# Side-chain recognition between a nanobody and aminoalkylphosphonic acid N-acetyltransferase

The target is a bacterial aminoalkylphosphonic acid N-acetyltransferase.

Target sequence: MSIQDGSIVVRAAGRDDVAAVAALIVMGAAAGAPDRAGAEAEARHPAYAEAYERLARSEANHLFVAEKAGRVIGTYQLTILPGIAQRGRTRGKIESVHVDPDLRSSGIGAQMMRHAVDTARGLGVGLLELTSDKRRGAAHRFYERLGFARSHEGFKMVLD

Starting nanobody, numbered sequentially along the chain: EVQLVESGGGQVETGGSLRLSCQASGSTFDKYSMAWFRQRPGKEREFVATIQPDSTTDTYGSSVKGRFTISRDNAKSTVYLQMNSLKPEDTAVYYCYAINEKEISWGQGTQVTVSS

The two are predicted to dock like this:
Amino acid sequence: MSIQDGSIVVRAAGRDDVAAVAALIVMGAAAGAPDRAGAEAEARHPAYAEAYERLARSEANHLFVAEKAGRVIGTYQLTILPGIAQRGRTRGKIESVHVDPDLRSSGIGAQMMRHAVDTARGLGVGLLELTSDKRRGAAHRFYERLGFARSHEGFKMVLD
Amino acid sequence: EVQLVESGGGQVETGGSLRLSCQASGSTFDKYSMAWFRQRPGKEREFVATIQPDSTTDTYGSSVKGRFTISRDNAKSTVYLQMNSLKPEDTAVYYCYAINEKEISWGQGTQVTVSS
């Protein structure tokens, strides 16, 4: 039994996936999110392709897509974080988890997150972390069911 | 793309030992992190052990730590799992797993059955 059961494949993203990934992220924005056509138009902005090229040169950053029948329907990013604490225990951080809005509640998120945990384990990660908007209670319960503990507070500072 | 073929599974009595092998082909083996996962009857797949490209950084799942040892031979493109002090709860299909910056691959699995 693999994570590819049921015709969904989770795989590393390539350059040609960037527009689809950006569109998913844009459609998932908390407020003022455009419809699909608007998100796809925004996803063509060259900044997204430029960001991908920086991400692709990093050995610590892994961008993944979930694909069904040739269509990108989900995405997440995994970052590997070496550190000194706990005798050098390697950490990992999951970010930018998005599923096509029309396909939510069909188990895609769970499949992507299982892939993320397996991937992190294979890369030697001993502690995996993520953050979620304080107001997304269903997502919080989902992550707790997967084994994440709500043990810390998140703080953000805008610097631009 | 790397292809992974596991071998060495079989039946063994409680307290016994087995050594699993996973032969990789088709790519630069020395850049992959290699791992073993297993799926016990009626359970979800679980992590067993991983070894990094340096051949010395290894970690283990809590249920196997102290009993199993992962190792690799980069010259032979092979990863091994030495399983000692086997228990009936170690009965599972064991899968080889490889990852580098661009690719994840799974083997087909090999059955290990530990009898009472």
């Amino acid at each position: 039994m693999s994570i590819q059961d049921g015709s969904i494949v989770v795989r590393a993203a390539g350059r040609d996936d960037v527009a689809a990934v950006a569109a998913l992220i844009v459609m998932g924005a908390a407020a003022g999110a455009p419809d699909r056509a608007g998100a796809e138009a925004e996803a063509r902005h060259p900044a997204y392709a430029e960001a991908y090229e920086r991400l692709a040169r990093s050995e610590a950053n892994h961008l993944f897509v979930a694909e069904k029948a040739g269509r990108v329907i989900g995405t997440y990013q995994l970052t590997i974080l070496p550190g000194i604490a706990q005798r050098g225990r390697t950490r990992g951080k999951i970010e930018s988890v998005h599923v096509d809005p029309d396909l939510r509640s069909s188990g895609i998120g769970a499949q992507m997150m299982r892939h993320a945990v397996d991937t992190a384990r294979g890369l030697g990660v001993g502690l995996l972390e993520l953050t979620s908007d304080k107001r997304r209670g269903a997502a919080h319960r989902f992550y707790e069911r997967l084994g994440f503990a709500r043990s810390h507070e998140g703080f953000k500072m805008v610097l631009d | 793309e790397v292809q992974l073929v596991e071998s060495g599974g079989g039946q063994v009595e409680t307290g016994g030992s087995l050594r699993l092998s996973c032969q990789a082909s088709g790519s630069t083996f020395d850049k992959y992190s290699m791992a073993w996962f297993r799926q016990r009857p009626g359970k979800e797949r679980e992590f067993v052990a991983t070894i990094q490209p340096d051949s010395t950084t290894d970690t283990y799942g809590s249920s196997v730590k102290g009993r199993f040892t992962i190792s690799r031979d980069n010259a032979k493109s092979t990863v091994y799992l030495q399983m000692n002090s086997l228990k009936p709860e170690d009965t599972a299909v064991y899968y080889c797993y490889a990852i580098n910056e661009k690719e994840i691959s799974w083997g087909q699995g090999t059955q290990v059955t530990v009898s009472s």

All structures and binding outcomes described here are computed predictions, and none has been measured.

## 1. K102F

The candidate carrying K102F in CDR3 comes out behind the starting design in the prediction. The original lysine only grazes target A12 and A56, and with phenylalanine the nanobody has no reliable placement. Those faint contacts do little to explain the loss.

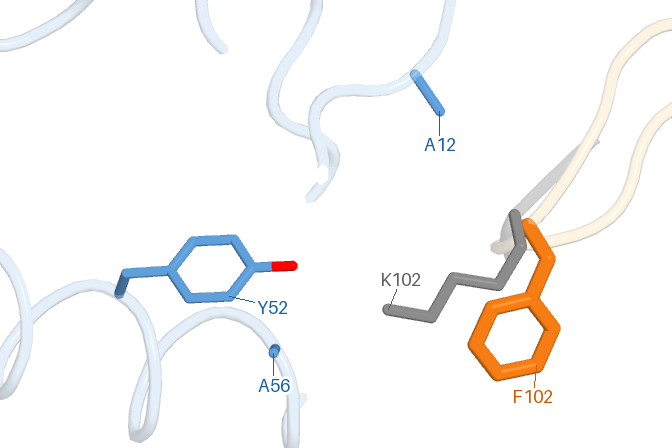
K102F is overlaid on the earlier pose near target A12, Y52 and A56, with the old side chain gray, the new one orange and target residues blue. Throughout, dashed lines are the polar contacts of just the one model drawn; the text follows the consensus of the predictions, so the two can differ.

## 2. T50D

In CDR2, T50D comes out behind in the prediction. Threonine hydrogen-bonds to the backbone of target G122, whereas the aspartate candidate finds no dependable binding mode. A carboxylate cannot donate a hydrogen bond as a hydroxyl does, so it probably suits the backbone carbonyls here poorly.

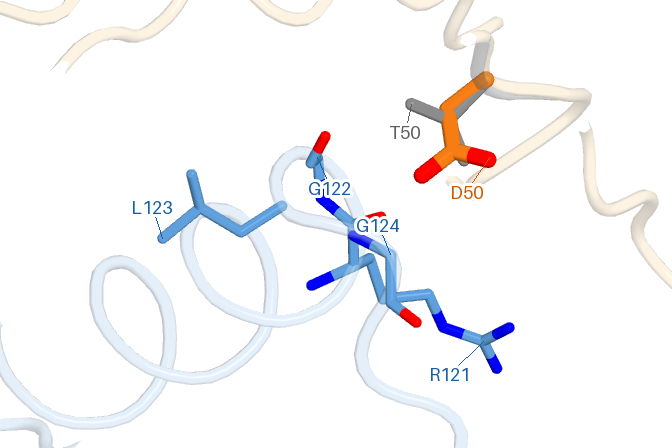
T50D is overlaid on the earlier pose beside target R121 through G124.

## 3. A35D

The prediction puts A35D, in CDR1, behind the starting design. Alanine lies just within reach of target G122, and with aspartate the complex becomes uncertain. A larger, charged group may be hard to accommodate so near the target's main chain.

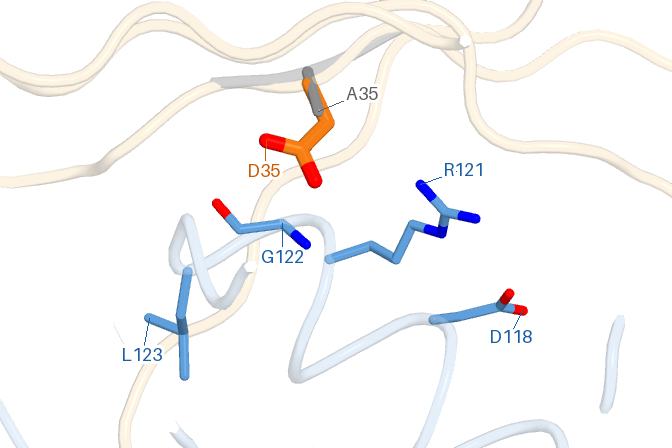
A35D is superimposed on the earlier pose with target D118, R121, G122 and L123.

## 4. I104Q

With I104Q in CDR3, the candidate comes out ahead in the prediction and becomes the working design. Isoleucine rests against target F64, while glutamine lies against target H115 and hydrogen-bonds to it. The amide plausibly helps by adding a directional link to the helix that other nanobody residues already contact.

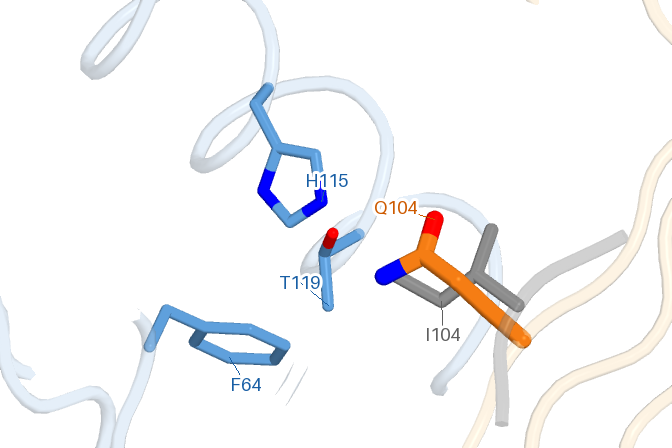
I104Q is shown with target F64, H115 and T119.

## 5. Y97E

The CDR3 replacement Y97E falls far behind the working design in the prediction. The tyrosine covers target G122, and glutamate leaves no convincing arrangement. Glycine has no side chain and exposes a patch of backbone, which a broad ring probably covers better than a charged group does.

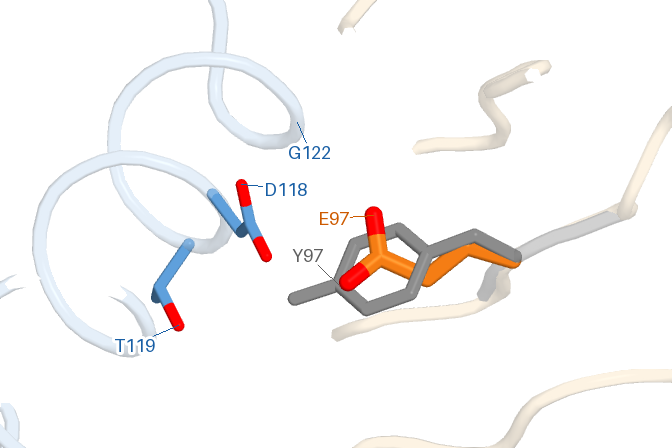
Y97E is laid over the earlier pose near target D118, T119 and G122.

## 6. A35I

A35I comes out far behind in the prediction. Alanine's glancing contact with target G122 gives way to an uncertain complex. Since both aspartate and isoleucine lose here, limited room is a likelier common cause than charge.

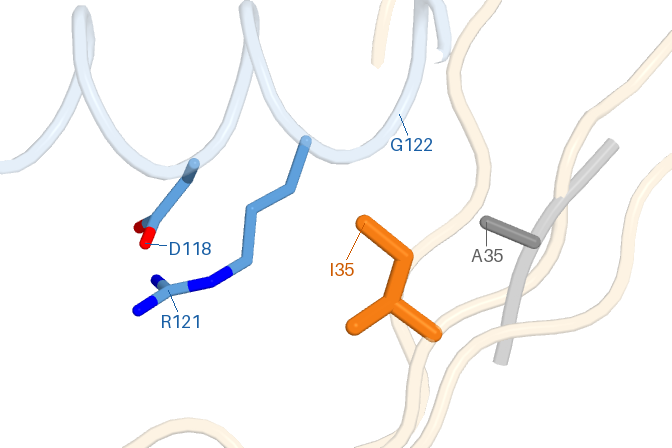
A35I appears beside target D118, R121 and G122.

## 7. T50V

The prediction places T50V far behind. In the working design, threonine both touches target G122 and hydrogen-bonds to its backbone; the valine candidate cannot be positioned reliably. Valine has nearly the same shape but no hydroxyl, which suggests that the hydrogen bond matters.

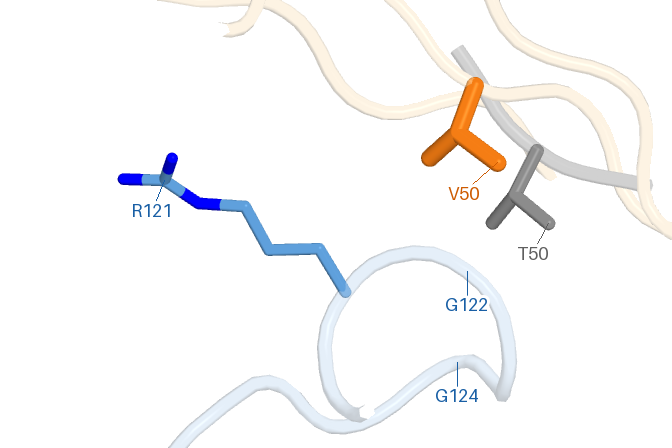
T50V is shown against target R121, G122 and G124.

## 8. I99F

In CDR3, I99F comes out far behind in the prediction. Isoleucine nestles against target T119 and L123, but phenylalanine yields no well-defined complex. Both are hydrophobic, so the larger, flatter ring may simply be a poor fit for this helical surface.

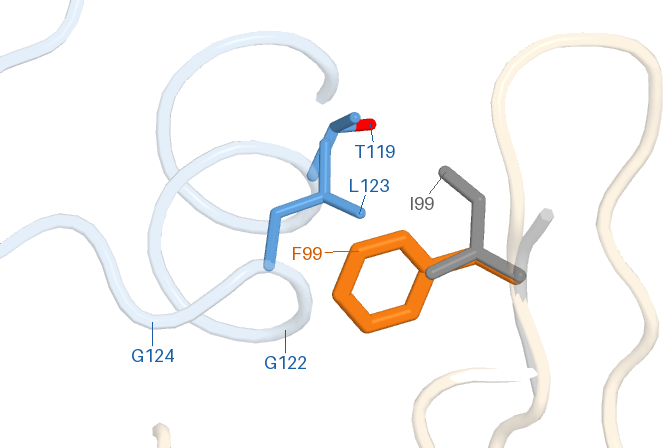
I99F is overlaid on the earlier pose among target T119, G122, L123 and G124.

## 9. T50G

The T50G candidate ends up far behind in the prediction. Glycine removes the side chain that meets target G122 and bonds to its backbone, and the binding mode becomes uncertain. Making room is apparently no substitute for the hydroxyl, and added flexibility may also carry a cost.

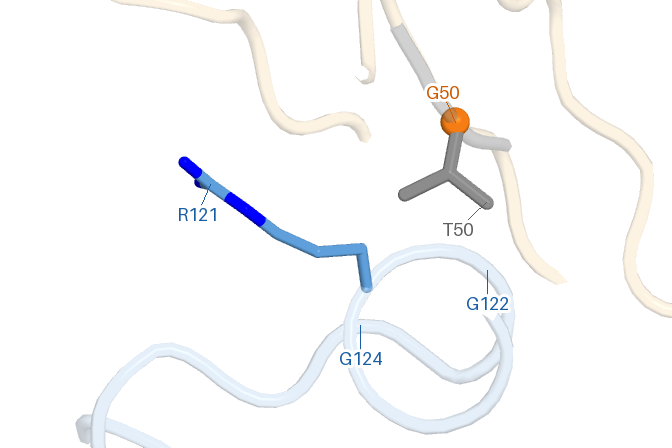
T50G is superimposed on the earlier pose beside target R121, G122 and G124.

## 10. Q52N

With Q52N in CDR2, the candidate comes out far behind in the prediction. Glutamine hydrogen-bonds to the backbone of target G122, while asparagine gives no trustworthy placement. The amide survives on a chain shorter by one methylene, so insufficient reach is a reasonable explanation.

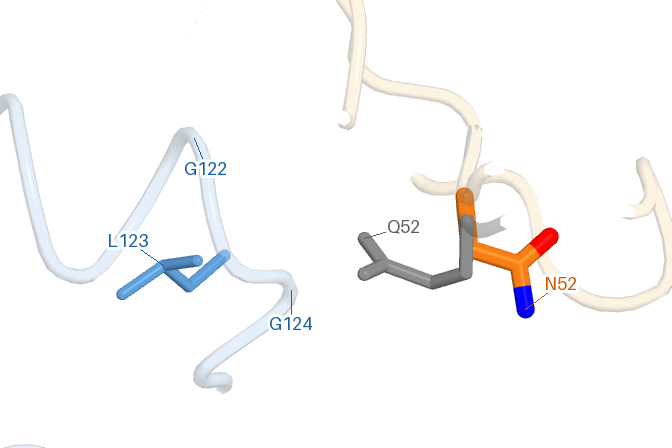
Q52N appears with target G122, L123 and G124.

## 11. Y97N

Y97N lands far behind in the prediction. The tyrosine lying over target G122 is gone, and no dependable complex emerges. Neutral asparagine fares poorly, as glutamate does, pointing to lost nonpolar surface as a shared cause.

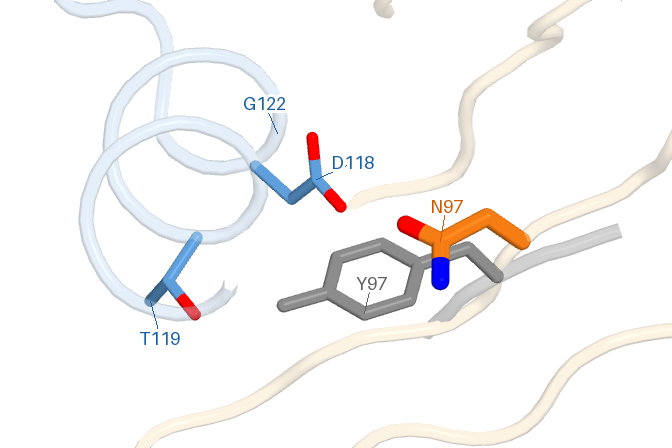
Y97N is shown near target D118, T119 and G122.

## 12. T50S

T50S comes out ahead in the prediction and joins I104Q in the working design. Serine still sits against target G122, but the hydrogen bond moves from that residue's backbone to the backbone of target R121. Nanobody T59 also gains contact with target G124.

Of the replacements tried at position 50, only serine keeps a hydroxyl. Shedding threonine's methyl may let that group find a better geometry.

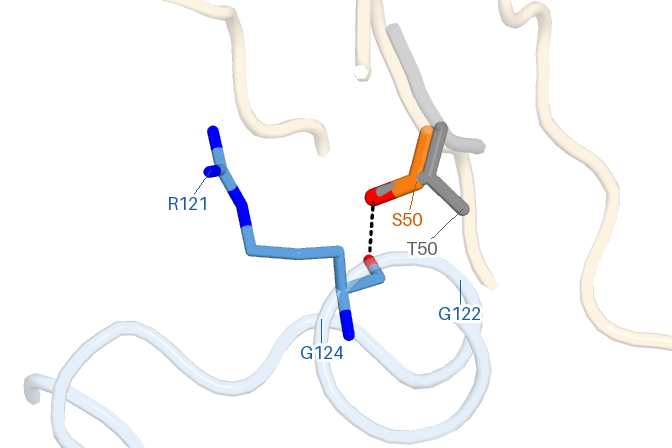
T50S is drawn with target R121, G122 and G124.

## 13. K102V

The prediction leaves K102V far behind the new working design. Lysine merely brushes target A12, yet the valine candidate has no reliable placement. Both hydrophobic replacements at this position lose, for reasons the contacts do not reveal.

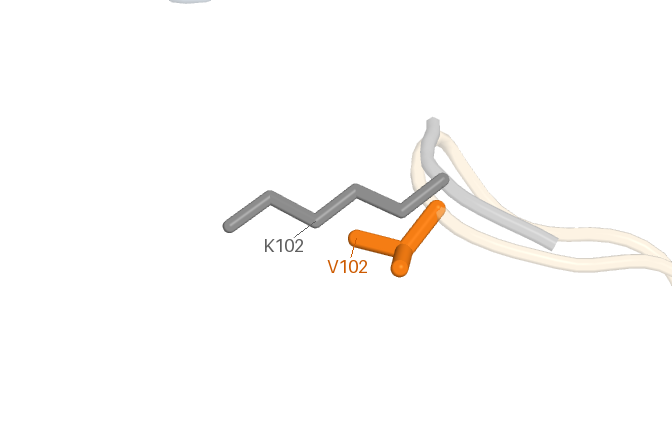
K102V is shown with no target residue close enough to draw.

## 14. S105L

In CDR3, S105L comes out about level in the prediction and is not carried forward. Neither serine nor leucine holds a persistent contact with the target, so the added hydrophobic surface seems to go unused. Nanobody T59 loses its contact with target G124 at no evident cost.

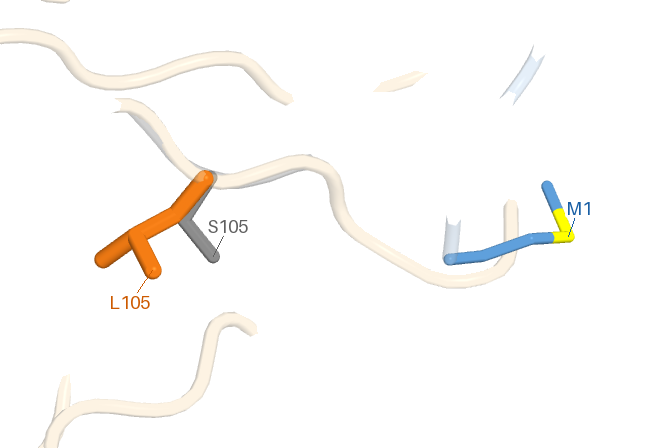
S105L appears with target M1.

## 15. Q52L

The Q52L candidate comes out behind in the prediction. Glutamine bonds to the backbone of target G122 and leans on target L123, whereas leucine only skims target L123 and G124. Taken with Q52N, this suggests that the position needs both a polar tip and the length to deliver it.

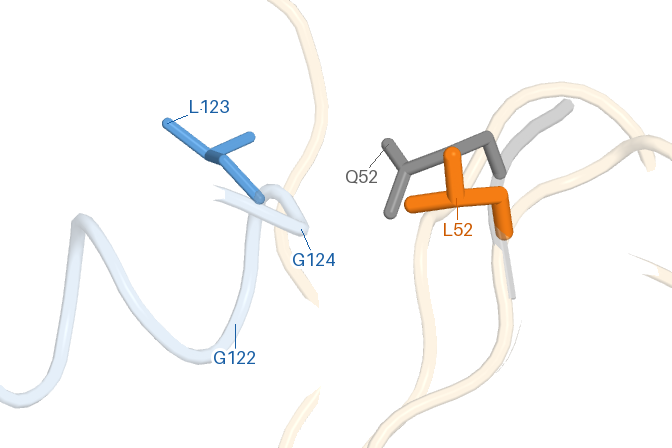
Q52L is shown beside target G122, L123 and G124.

## 16. E101K

The CDR3 replacement E101K comes out far ahead in the prediction and enters the working design. Glutamate makes only marginal contact with target S58, E59 and H62. Lysine settles against those residues and hydrogen-bonds to the backbones of target L55, S58 and N61. Elsewhere, nanobody Y60 gains a backbone hydrogen bond to target R121.

Lysine's ammonium group can donate to the carbonyls left exposed where a helix ends in a loop, which probably explains much of the gain. Reversing the charge may also relieve repulsion from target E59.

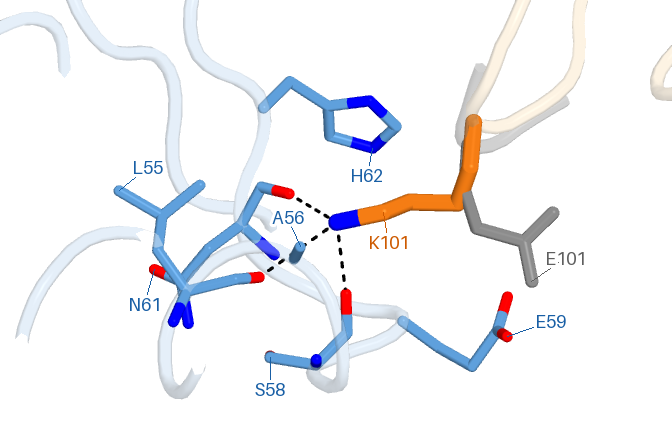
E101K is drawn among target L55, A56, S58, E59, N61 and H62.

## 17. Y97M

Y97M comes out roughly even in the prediction, and the working design keeps tyrosine. Where tyrosine lies against target G122, methionine only grazes target D118 and G122. Nanobody Q104 also gives up its bond and packing with target H115 and hydrogen-bonds to target T119 instead. Given the losses with glutamate and asparagine, position 97 seems to need nonpolar bulk, though not necessarily a ring.

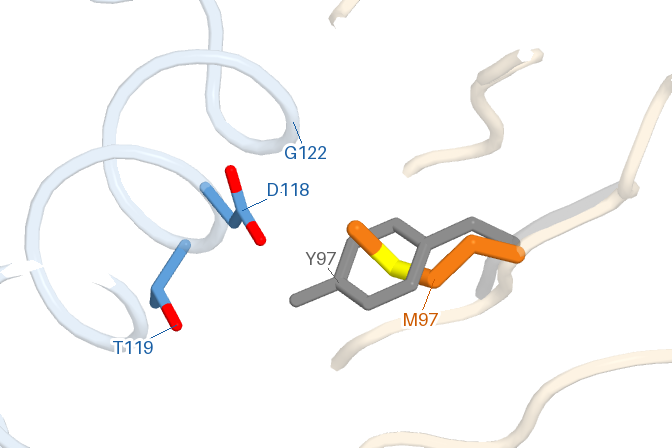
Y97M appears near target D118, T119 and G122.

## The resulting design and what the target favors

The best design combines I104Q, T50S and E101K. It comes out far ahead of the start in the prediction, and its interface is modelled with confidence.

Final sequence: EVQLVESGGGQVETGGSLRLSCQASGSTFDKYSMAWFRQRPGKEREFVASIQPDSTTDTYGSSVKGRFTISRDNAKSTVYLQMNSLKPEDTAVYYCYAINKKEQSWGQGTQVTVSS

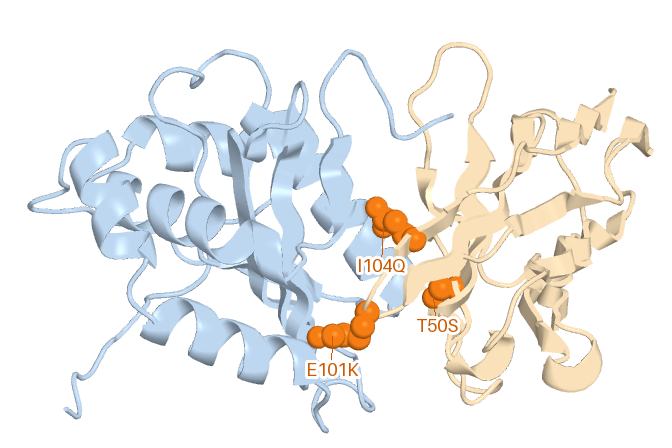
The final complex shows the target in pale blue and the nanobody in pale orange, with the side chains from T50S, E101K and I104Q as orange spheres.

The predictions favor a binder that covers the target helix from H115 to L123 with well-fitted, largely nonpolar side chains. Nanobody F37 meets target D118, F47 meets target R121, Y97 covers target G122, and I99 lies against target T119 and L123. Further packing comes from nanobody S33, T59 and Y95, against target L123, G124 and M1 respectively.

They also favor hydrogen-bond donors that reach the target's backbone: a small hydroxyl at nanobody position 50 for target R121, glutamine at 52 for target G122, and lysine at 101, the largest gain, for target L55, S58 and N61. At nanobody position 104, glutamine paired with target H115 is preferred to isoleucine.

On the nanobody, the predictions argue against enlarging A35, removing the hydroxyl at 50, shortening Q52 or making it nonpolar, placing smaller polar residues at 97, and putting phenylalanine at 99. They also disfavor hydrophobic replacements for K102, even though that lysine scarcely meets the target.